# Shaping a nanobody against an Acetobacter HutD family protein

The target is a HutD family protein from Acetobacter, and the sequence used here may be a single domain of it.

Target sequence: MWQRQCLSEIRAQPWRNGQGVTRLIAEETTSGAGLQWRLSVADILNDAPFSRFRGWWRYFAILSQGEVALSAKDKSWCHLIKNKNSPIEFSGDEDVLSACSAGGVQALNLMIKDEKDNVKKIDFSFFDKQFSFSGKNKGTQRVFIFPSVGRWVLSRNDSSDMRLLPGEVWNCVVSDNSENILIPQEKESSLFRIIL

The binder is a nanobody of 120 residues.

Starting sequence: QVQLQESGGGLVQPGGSLRLSCAASGSILRILFMGWYRQAPGKQREQVATIFIGSVTDYADSVKGRFTISRDNAKNTVYLQMNSLKPEDTAVYYCNAGYPRSRYKMSESWGQGTQVTVSS

Here is the predicted structure of the unmutated complex.
Amino acid sequence: MWQRQCLSEIRAQPWRNGQGVTRLIAEETTSGAGLQWRLSVADILNDAPFSRFRGWWRYFAILSQGEVALSAKDKSWCHLIKNKNSPIEFSGDEDVLSACSAGGVQALNLMIKDEKDNVKKIDFSFFDKQFSFSGKNKGTQRVFIFPSVGRWVLSRNDSSDMRLLPGEVWNCVVSDNSENILIPQEKESSLFRIIL
Amino acid sequence: QVQLQESGGGLVQPGGSLRLSCAASGSILRILFMGWYRQAPGKQREQVATIFIGSVTDYADSVKGRFTISRDNAKNTVYLQMNSLKPEDTAVYYCNAGYPRSRYKMSESWGQGTQVTVSS
């Protein structure tokens, strides 16, 4: 069963430096092994360095209007990112600096325990067109959907259509064969899907 | 393209001070870092100080505590305050800036250099 949350209703934790807030969306801890992944949304209000998280792999995307320039402090790479771009990924061991457009941006962050020897990659995907997915032959999957631009409809055979809007997160545990069809309602539409 | 104009070099006695300035101009979308390198005769160019977006700074060990880099974001200008100057600080000082050229690529620009000479 798909569940909806408004991001604005999730408790915001201010950063110590006052340059933003973070909302924890979800996380998973494994008994005996500790935290495995953490999904959060941050309001980045000003230029700031990212915190380092040694031993973690990070995914980063923009949900709001505006743009962010990310750069490695060692000058080896940079990215210019808007809410119509695929997520980028980088090591949590890197020193990364961010510069955001005036008025700030809202960013989607996923951290995964770094997977050196025997780890499957998660699926963090960007869509700007209709797509579908199911749990067929995939076992149980935890799925998060973040509409970033435009309205979307989630359609299933056995239920009423659901309207998905920017500023929301939708989540479900998907294990059945039923198709989940995501249909954009505007020409300029985008959405992020995370399967963990 | 970004152009860099340095100023503030000159001759100074050991223990003295100088302040270098570097102003960036041109088609500037976003400057990710600005900084200073130096090259003494017969030596390779070496990093002196860099200031990144978010006011994060990085200094060569040889200048820590003596040099301070700062940035005026409104003017796209970087400054290097050089105190307690030593003869080994004698070099041509080059300004450097990095900025996005495209979504995934960064470009760097370099100034023409300004001479700093520390001698009695």

Residues are numbered sequentially along each chain, not by an antibody convention. The site spans several target strands and their neighboring loops. The strands carry Ala48, Ala69, Ser71, the run from Trp77 to Ile81, and Leu97 to Ala99. The loops supply Asp47, Glu67, Lys73, Lys75, Ser76, Lys82 and Asn85. The nanobody meets this surface with all three of its binding loops, CDR1, CDR2 and CDR3, and with framework residue Tyr37.

All structures and binding effects described here come from computation rather than experiment. Each step makes one or more swaps in the nanobody and is compared with the parent sequence, the best design up to that point.

## Step 1: Gly54Ala

Gly54, in CDR2, only grazes the target's Asp47 and Ala48. With alanine in its place, the nanobody is a far better predicted binder and becomes the parent sequence.

The new methyl group packs against both target residues, while binder Val56 loses contact with target Pro49. Alanine probably fills a small gap, and it may also steady the loop, since it allows fewer backbone conformations than glycine.

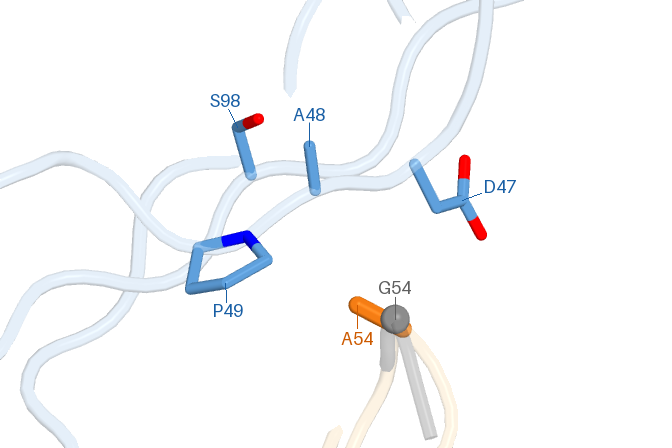
Gly54Ala beside target Asp47, Ala48, Pro49 and Ser98, with the old residue in gray, the new one in orange and the target's residues in blue. Dashes in these pictures mark polar contacts in a single prediction; the text follows the consensus of the predictions, so the two can differ.

## Step 2: Arg30Phe/Pro100Leu/Tyr104Ser

Arg30, in CDR1, lies against target Ala69 and Ala99. In CDR3, Pro100 rests on target Leu80 and Tyr104 on target His79. The triple swap is superior by the score, and all three changes are carried forward.

Phe30 covers the same two alanines, Leu100 packs on target Cys78, and Ser104 hydrogen-bonds to His79. Elsewhere, binder Asp58 gains a salt bridge to target Lys73, and binder Arg103 loses a hydrogen bond to target Asn85. Phenylalanine and leucine plausibly suit this nonpolar patch, but no single swap can be given the credit.

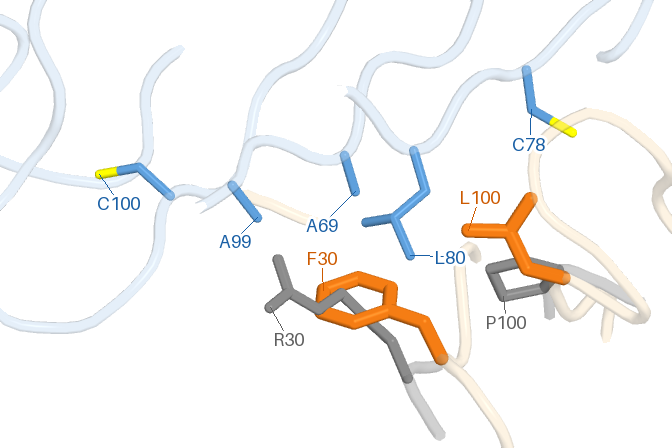
Arg30Phe and Pro100Leu with target Ala69, Cys78, Leu80, Ala99 and Cys100.

## Step 3: Leu32Pro

Leu32, in CDR1, packs on target Cys78. The proline variant is a better predicted binder and takes over as the parent sequence.

Pro32 keeps that contact, and the surroundings adjust. Binder Phe30 shifts from target Ala99 toward Cys78 and Leu80, binder Thr50 gains a hydrogen bond to target Lys75, and the Asp58 salt bridge disappears. Proline's compact ring restricts the backbone, so it may hold CDR1 in a shape that seats its neighbors well.

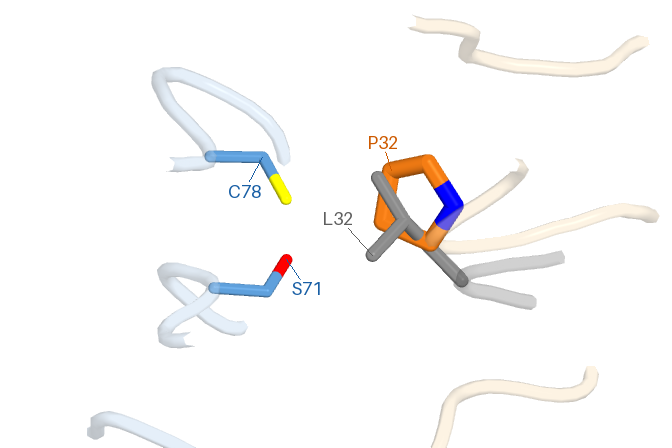
Leu32Pro next to target Ser71 and Cys78.

## Step 4: Leu29Ala/Pro32Ile/Ser104Thr

In CDR1, Leu29 rests on target Leu80 and Pro32 on target Cys78, while Ser104 of CDR3 hydrogen-bonds to target His79. Swapping all three gives a far poorer predicted binder, so the parent sequence stays.

Ala29 has no stable contact, Ile32 merely brushes target Ala69, Ser71 and Cys78, and Thr104 scarcely reaches Cys78 and His79. Binder Phe30 slides off Cys78 and Leu80 back to Ala99, and binder Tyr37 loses its hydrogen bond to target Lys75. Loosened CDR1 packing is a likely cause, though the swaps are not separated here.

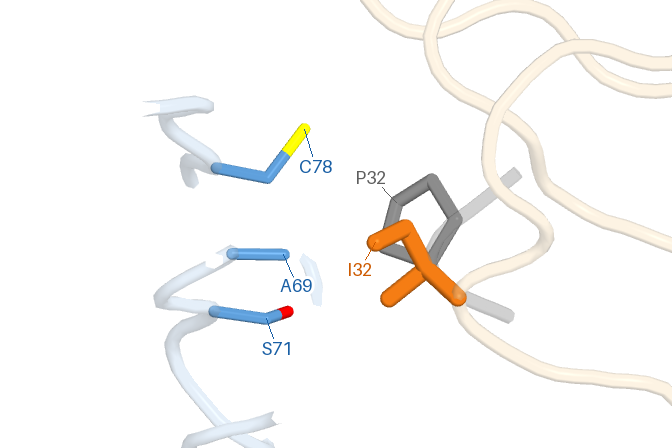
Pro32Ile with target Ala69, Ser71 and Cys78.

## Step 5: Thr50Gln

Thr50, in CDR2, both packs against target Lys75 and hydrogen-bonds to it. Glutamine leaves the score essentially level and is not adopted.

Gln50 keeps the hydrogen bond without the packing, and binder Asp58 again pairs with target Lys73. Either side chain can offer the lysine an oxygen, which may explain why they perform alike.

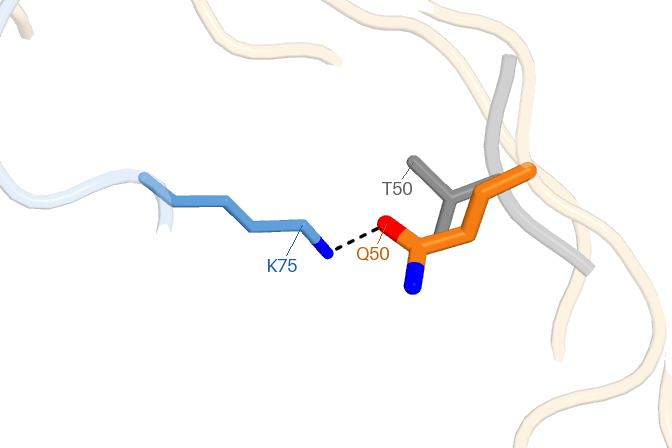
Thr50Gln and target Lys75.

## Step 6: Ser104Thr

This swap, now made alone, replaces the CDR3 serine that hydrogen-bonds to target His79. The result is a comparable predicted binder, and the parent sequence keeps serine.

Thr104 packs on His79 instead. Binder Arg103 moves toward target Asn85, giving up both a salt bridge to Glu67 and a close approach to the like-charged Lys82, changes that may offset each other. The loss in step 4 therefore probably traces to the CDR1 swaps.

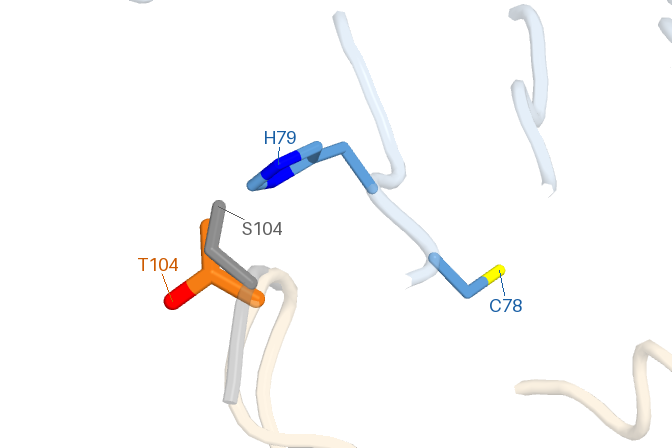
Ser104Thr beside target Cys78 and His79.

## Step 7: Thr50Glu

Here an acid replaces the threonine that packs on and hydrogen-bonds to target Lys75. By the score, variant and parent sequence are about equal, so Thr50 remains.

Glu50 forms a salt bridge with Lys75, binder Asp58 forms another with target Lys73, and binder Arg103 shifts as in step 6. Charged groups must shed water to pair up, and that cost may cancel the attraction.

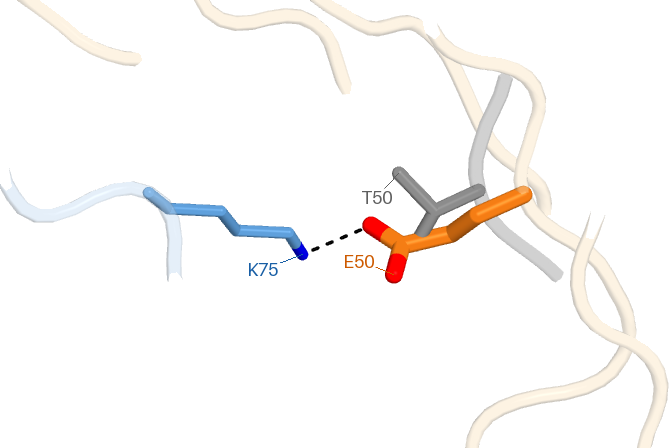
Thr50Glu with target Lys75.

## Step 8: Phe30Val

Phe30, in CDR1, covers target Ala69, Cys78 and Leu80. Predicted binding hardly changes with valine, and the swap is set aside.

Val30 still reaches Ala69 and Leu80, though not Cys78. Binder Leu100 moves from target Leu80 to His79, and binder Arg103 loses its salt bridge. A modest nonpolar side chain seems sufficient at position 30.

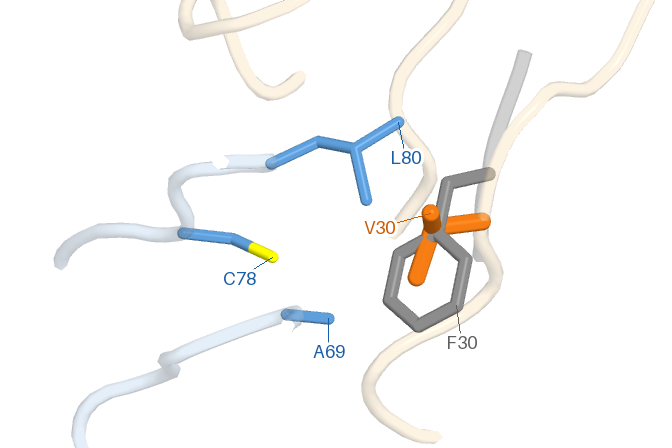
Phe30Val among target Ala69, Cys78 and Leu80.

## Step 9: Phe33Met

Phe33, in CDR1, packs on target Lys75. The methionine variant is markedly inferior by the score and is discarded.

Met33 still touches the lysine, but binder Thr50 and Phe52 both lose hold of it. Instead, Lys75 hydrogen-bonds to binder Asn96 and forms a salt bridge with binder Glu108, while binder Met106 gains contact with target Cys78. These additions do not compensate. A flat, rigid ring probably positions the lysine among its partners in a way that flexible methionine cannot, and may also attract its positive charge.

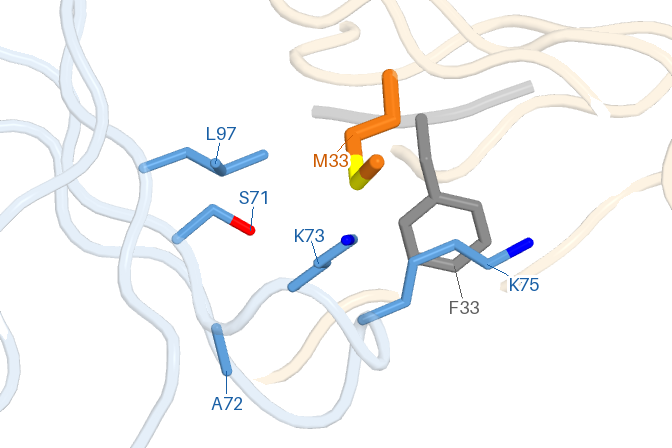
Phe33Met with target Ser71, Ala72, Lys73, Lys75 and Leu97.

## Step 10: Phe52Trp/Ile53Thr/Asn96Gln

In CDR2, Phe52 lies against target Lys73, Lys75 and Leu97, and Ile53 against Leu97, Ser98 and Ala99. Asn96, in CDR3, is only just in reach of Lys75. Together the swaps make a poorer predicted binder, and none is kept.

Trp52 retains the same partners, and Gln96 adds a hydrogen bond to Lys75. Thr53, however, touches only Ala99, and binder Ala54 loses target Ala48. The smaller, more polar threonine may leave the strand poorly covered, although the bulk of tryptophan could also displace the loop.

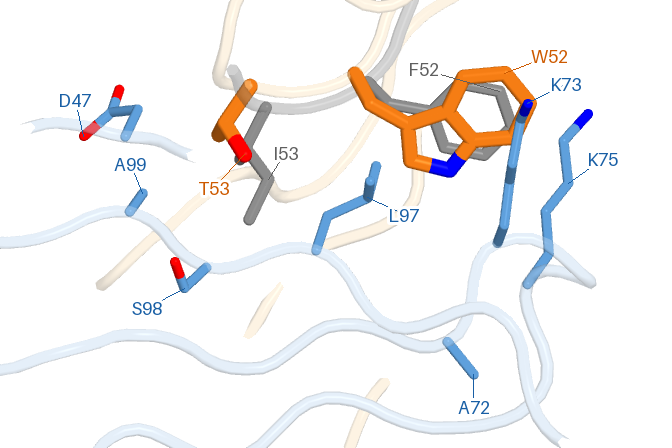
Phe52Trp and Ile53Thr with target Asp47, Ala72, Lys73, Lys75, Leu97, Ser98 and Ala99.

## Step 11: Val56Ala

Val56, in CDR2, rests on target Leu97. Trimming it to alanine yields a similar predicted binder, and the parent sequence is unchanged.

Ala56 still meets Leu97, which suggests that valine's extra carbons contribute little.

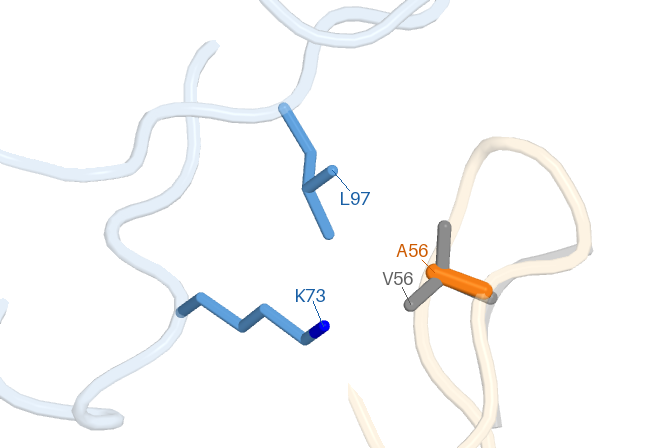
Val56Ala near target Lys73 and Leu97.

## Step 12: Arg103Tyr/Ser104Tyr/Met106Leu

All three positions lie in CDR3. Arg103 makes a backbone-to-backbone hydrogen bond with target Leu80 and a salt bridge with Glu67, and packs on Leu80 and the like-charged Lys82. Ser104 hydrogen-bonds to target His79, and Met106 lies along target Lys75, Ser76 and Trp77. The combination is neither superior nor inferior by the score and is not carried forward.

Tyr103 preserves the backbone bond and the packing on Leu80, Tyr104 skims Cys78 and His79, and Leu106 packs on Trp77 and Cys78. This stretch may tolerate change because its main-chain bond can form with different side chains, though opposing effects could also be cancelling.

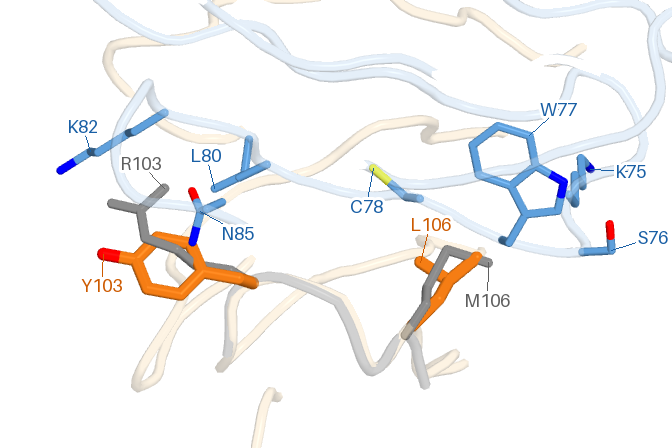
Arg103Tyr and Met106Leu with target Lys75, Ser76, Trp77, Cys78, Leu80, Lys82 and Asn85.

## Step 13: Asn96Asp

Asn96, in CDR3, makes only marginal contact with target Lys75. With aspartate the score stays much where it was, so asparagine is retained.

Asp96 forms a salt bridge to the lysine. As at position 50, the new charge brings no net gain, perhaps because Lys75 already has polar partners.

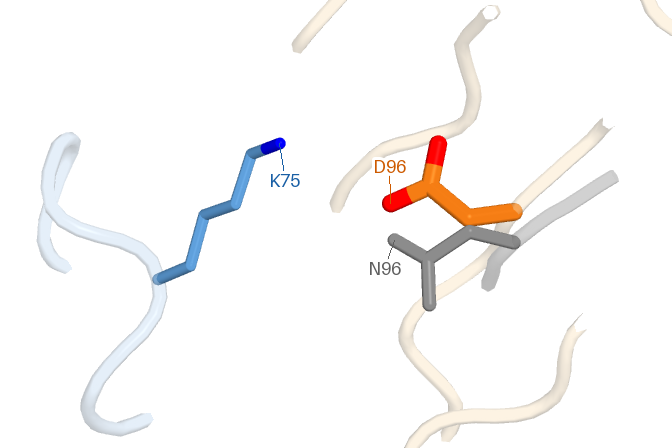
Asn96Asp and target Lys75.

## Step 14: Phe30Val/Ile53Leu/Val56Met

Phe30 of CDR1 packs on target Ala69, Cys78 and Leu80. In CDR2, Ile53 spans target Leu97 to Ala99, and Val56 touches Leu97. This variant is a much poorer predicted binder, and the parent sequence stands.

Val30 now touches only Leu80, and Leu53 only Ala99, while Met56 stretches to target Asp47 and Ala48 as well as Leu97. Binder Ala54 loses Asp47, and binder Thr50 loses Lys75. Since Phe30Val alone is tolerated, suspicion falls on CDR2: leucine's different branching may fit the strand badly, or methionine may crowd Ala54.

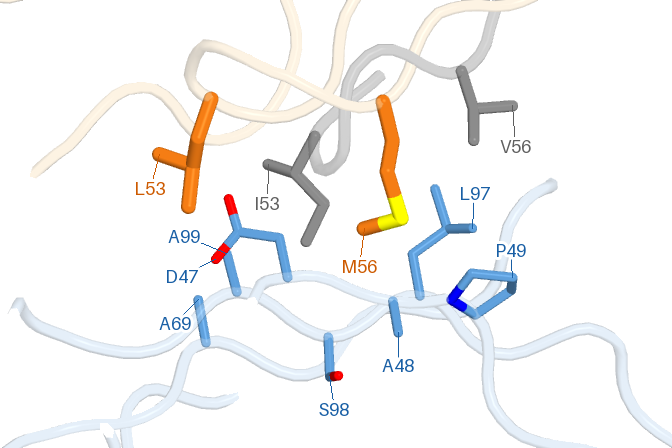
Ile53Leu and Val56Met with target Asp47, Ala48, Pro49, Ala69, Leu97, Ser98 and Ala99.

## Step 15: Ser104Val

Valine removes the hydroxyl through which Ser104, in CDR3, bonds to target His79. The two designs are about even as predicted binders, and serine stays.

Val104 packs on His79, much as threonine does in step 6. The hydrogen bond appears to be replaceable by simple contact.

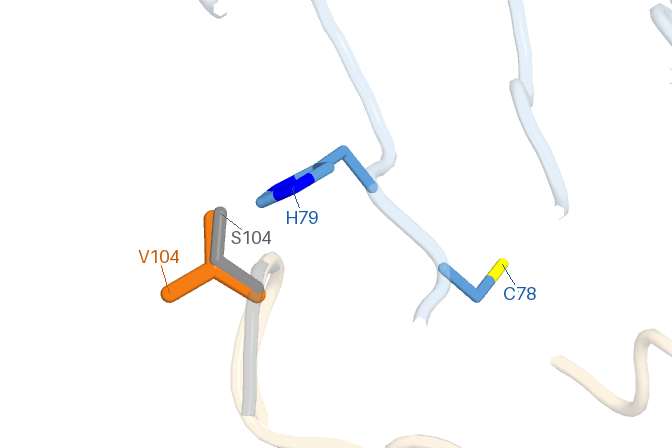
Ser104Val beside target Cys78 and His79.

## The resulting design

The best design overall is the one reached in step 3, carrying Arg30Phe/Leu32Pro/Gly54Ala/Pro100Leu/Tyr104Ser. It is a far better predicted binder than the starting nanobody, and its interface is modelled with confidence.

Final sequence: QVQLQESGGGLVQPGGSLRLSCAASGSILFIPFMGWYRQAPGKQREQVATIFIASVTDYADSVKGRFTISRDNAKNTVYLQMNSLKPEDTAVYYCNAGYLRSRSKMSESWGQGTQVTVSS

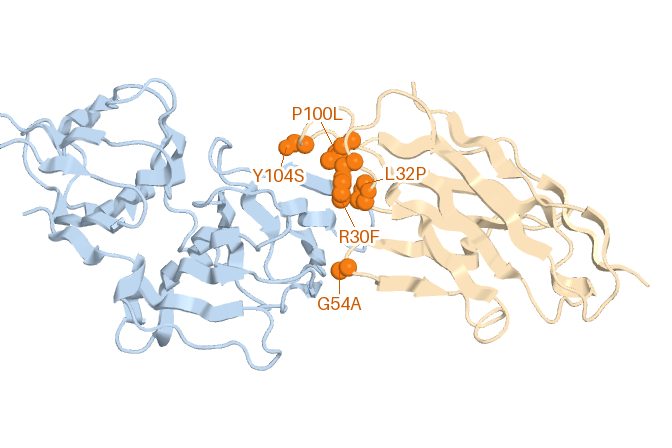
The whole final complex, with the target in pale blue, the binder in pale orange and the side chains that differ from the start as orange spheres.

## What this target wants from a binder

The predictions favor close, mostly nonpolar packing on two patches. Over target Ala69, Cys78 and Leu80, that means proline at binder position 32 and a nonpolar residue at 30, where phenylalanine and valine both serve. Leu29 and Leu100 complete the cover, though neither is tested alone. At the second patch, alanine is strongly preferred to glycine at binder position 54, against target Asp47 and Ala48. Beside it, Ile53 spans target Leu97 to Ala99, and both variants that replace it fare worse, albeit with other swaps present.

Target Lys75 is best met by the aromatic ring of binder Phe33, with Phe52 alongside and hydrogen bonds from Tyr37 and position 50. Acids at binder position 50 or 96 create salt bridges without a predicted benefit. CDR3 holds target Leu80 through the backbone of residue 103, and the side chains at 103, 104 and 106 appear flexible in their requirements, as does the choice of valine or alanine at 56.

The predictions argue against methionine at binder position 33, and against combinations that pull CDR1 off target Cys78 and Leu80 or disturb the fit of binder Ile53 and Ala54. In these models, added polar bonds do not make up for lost packing.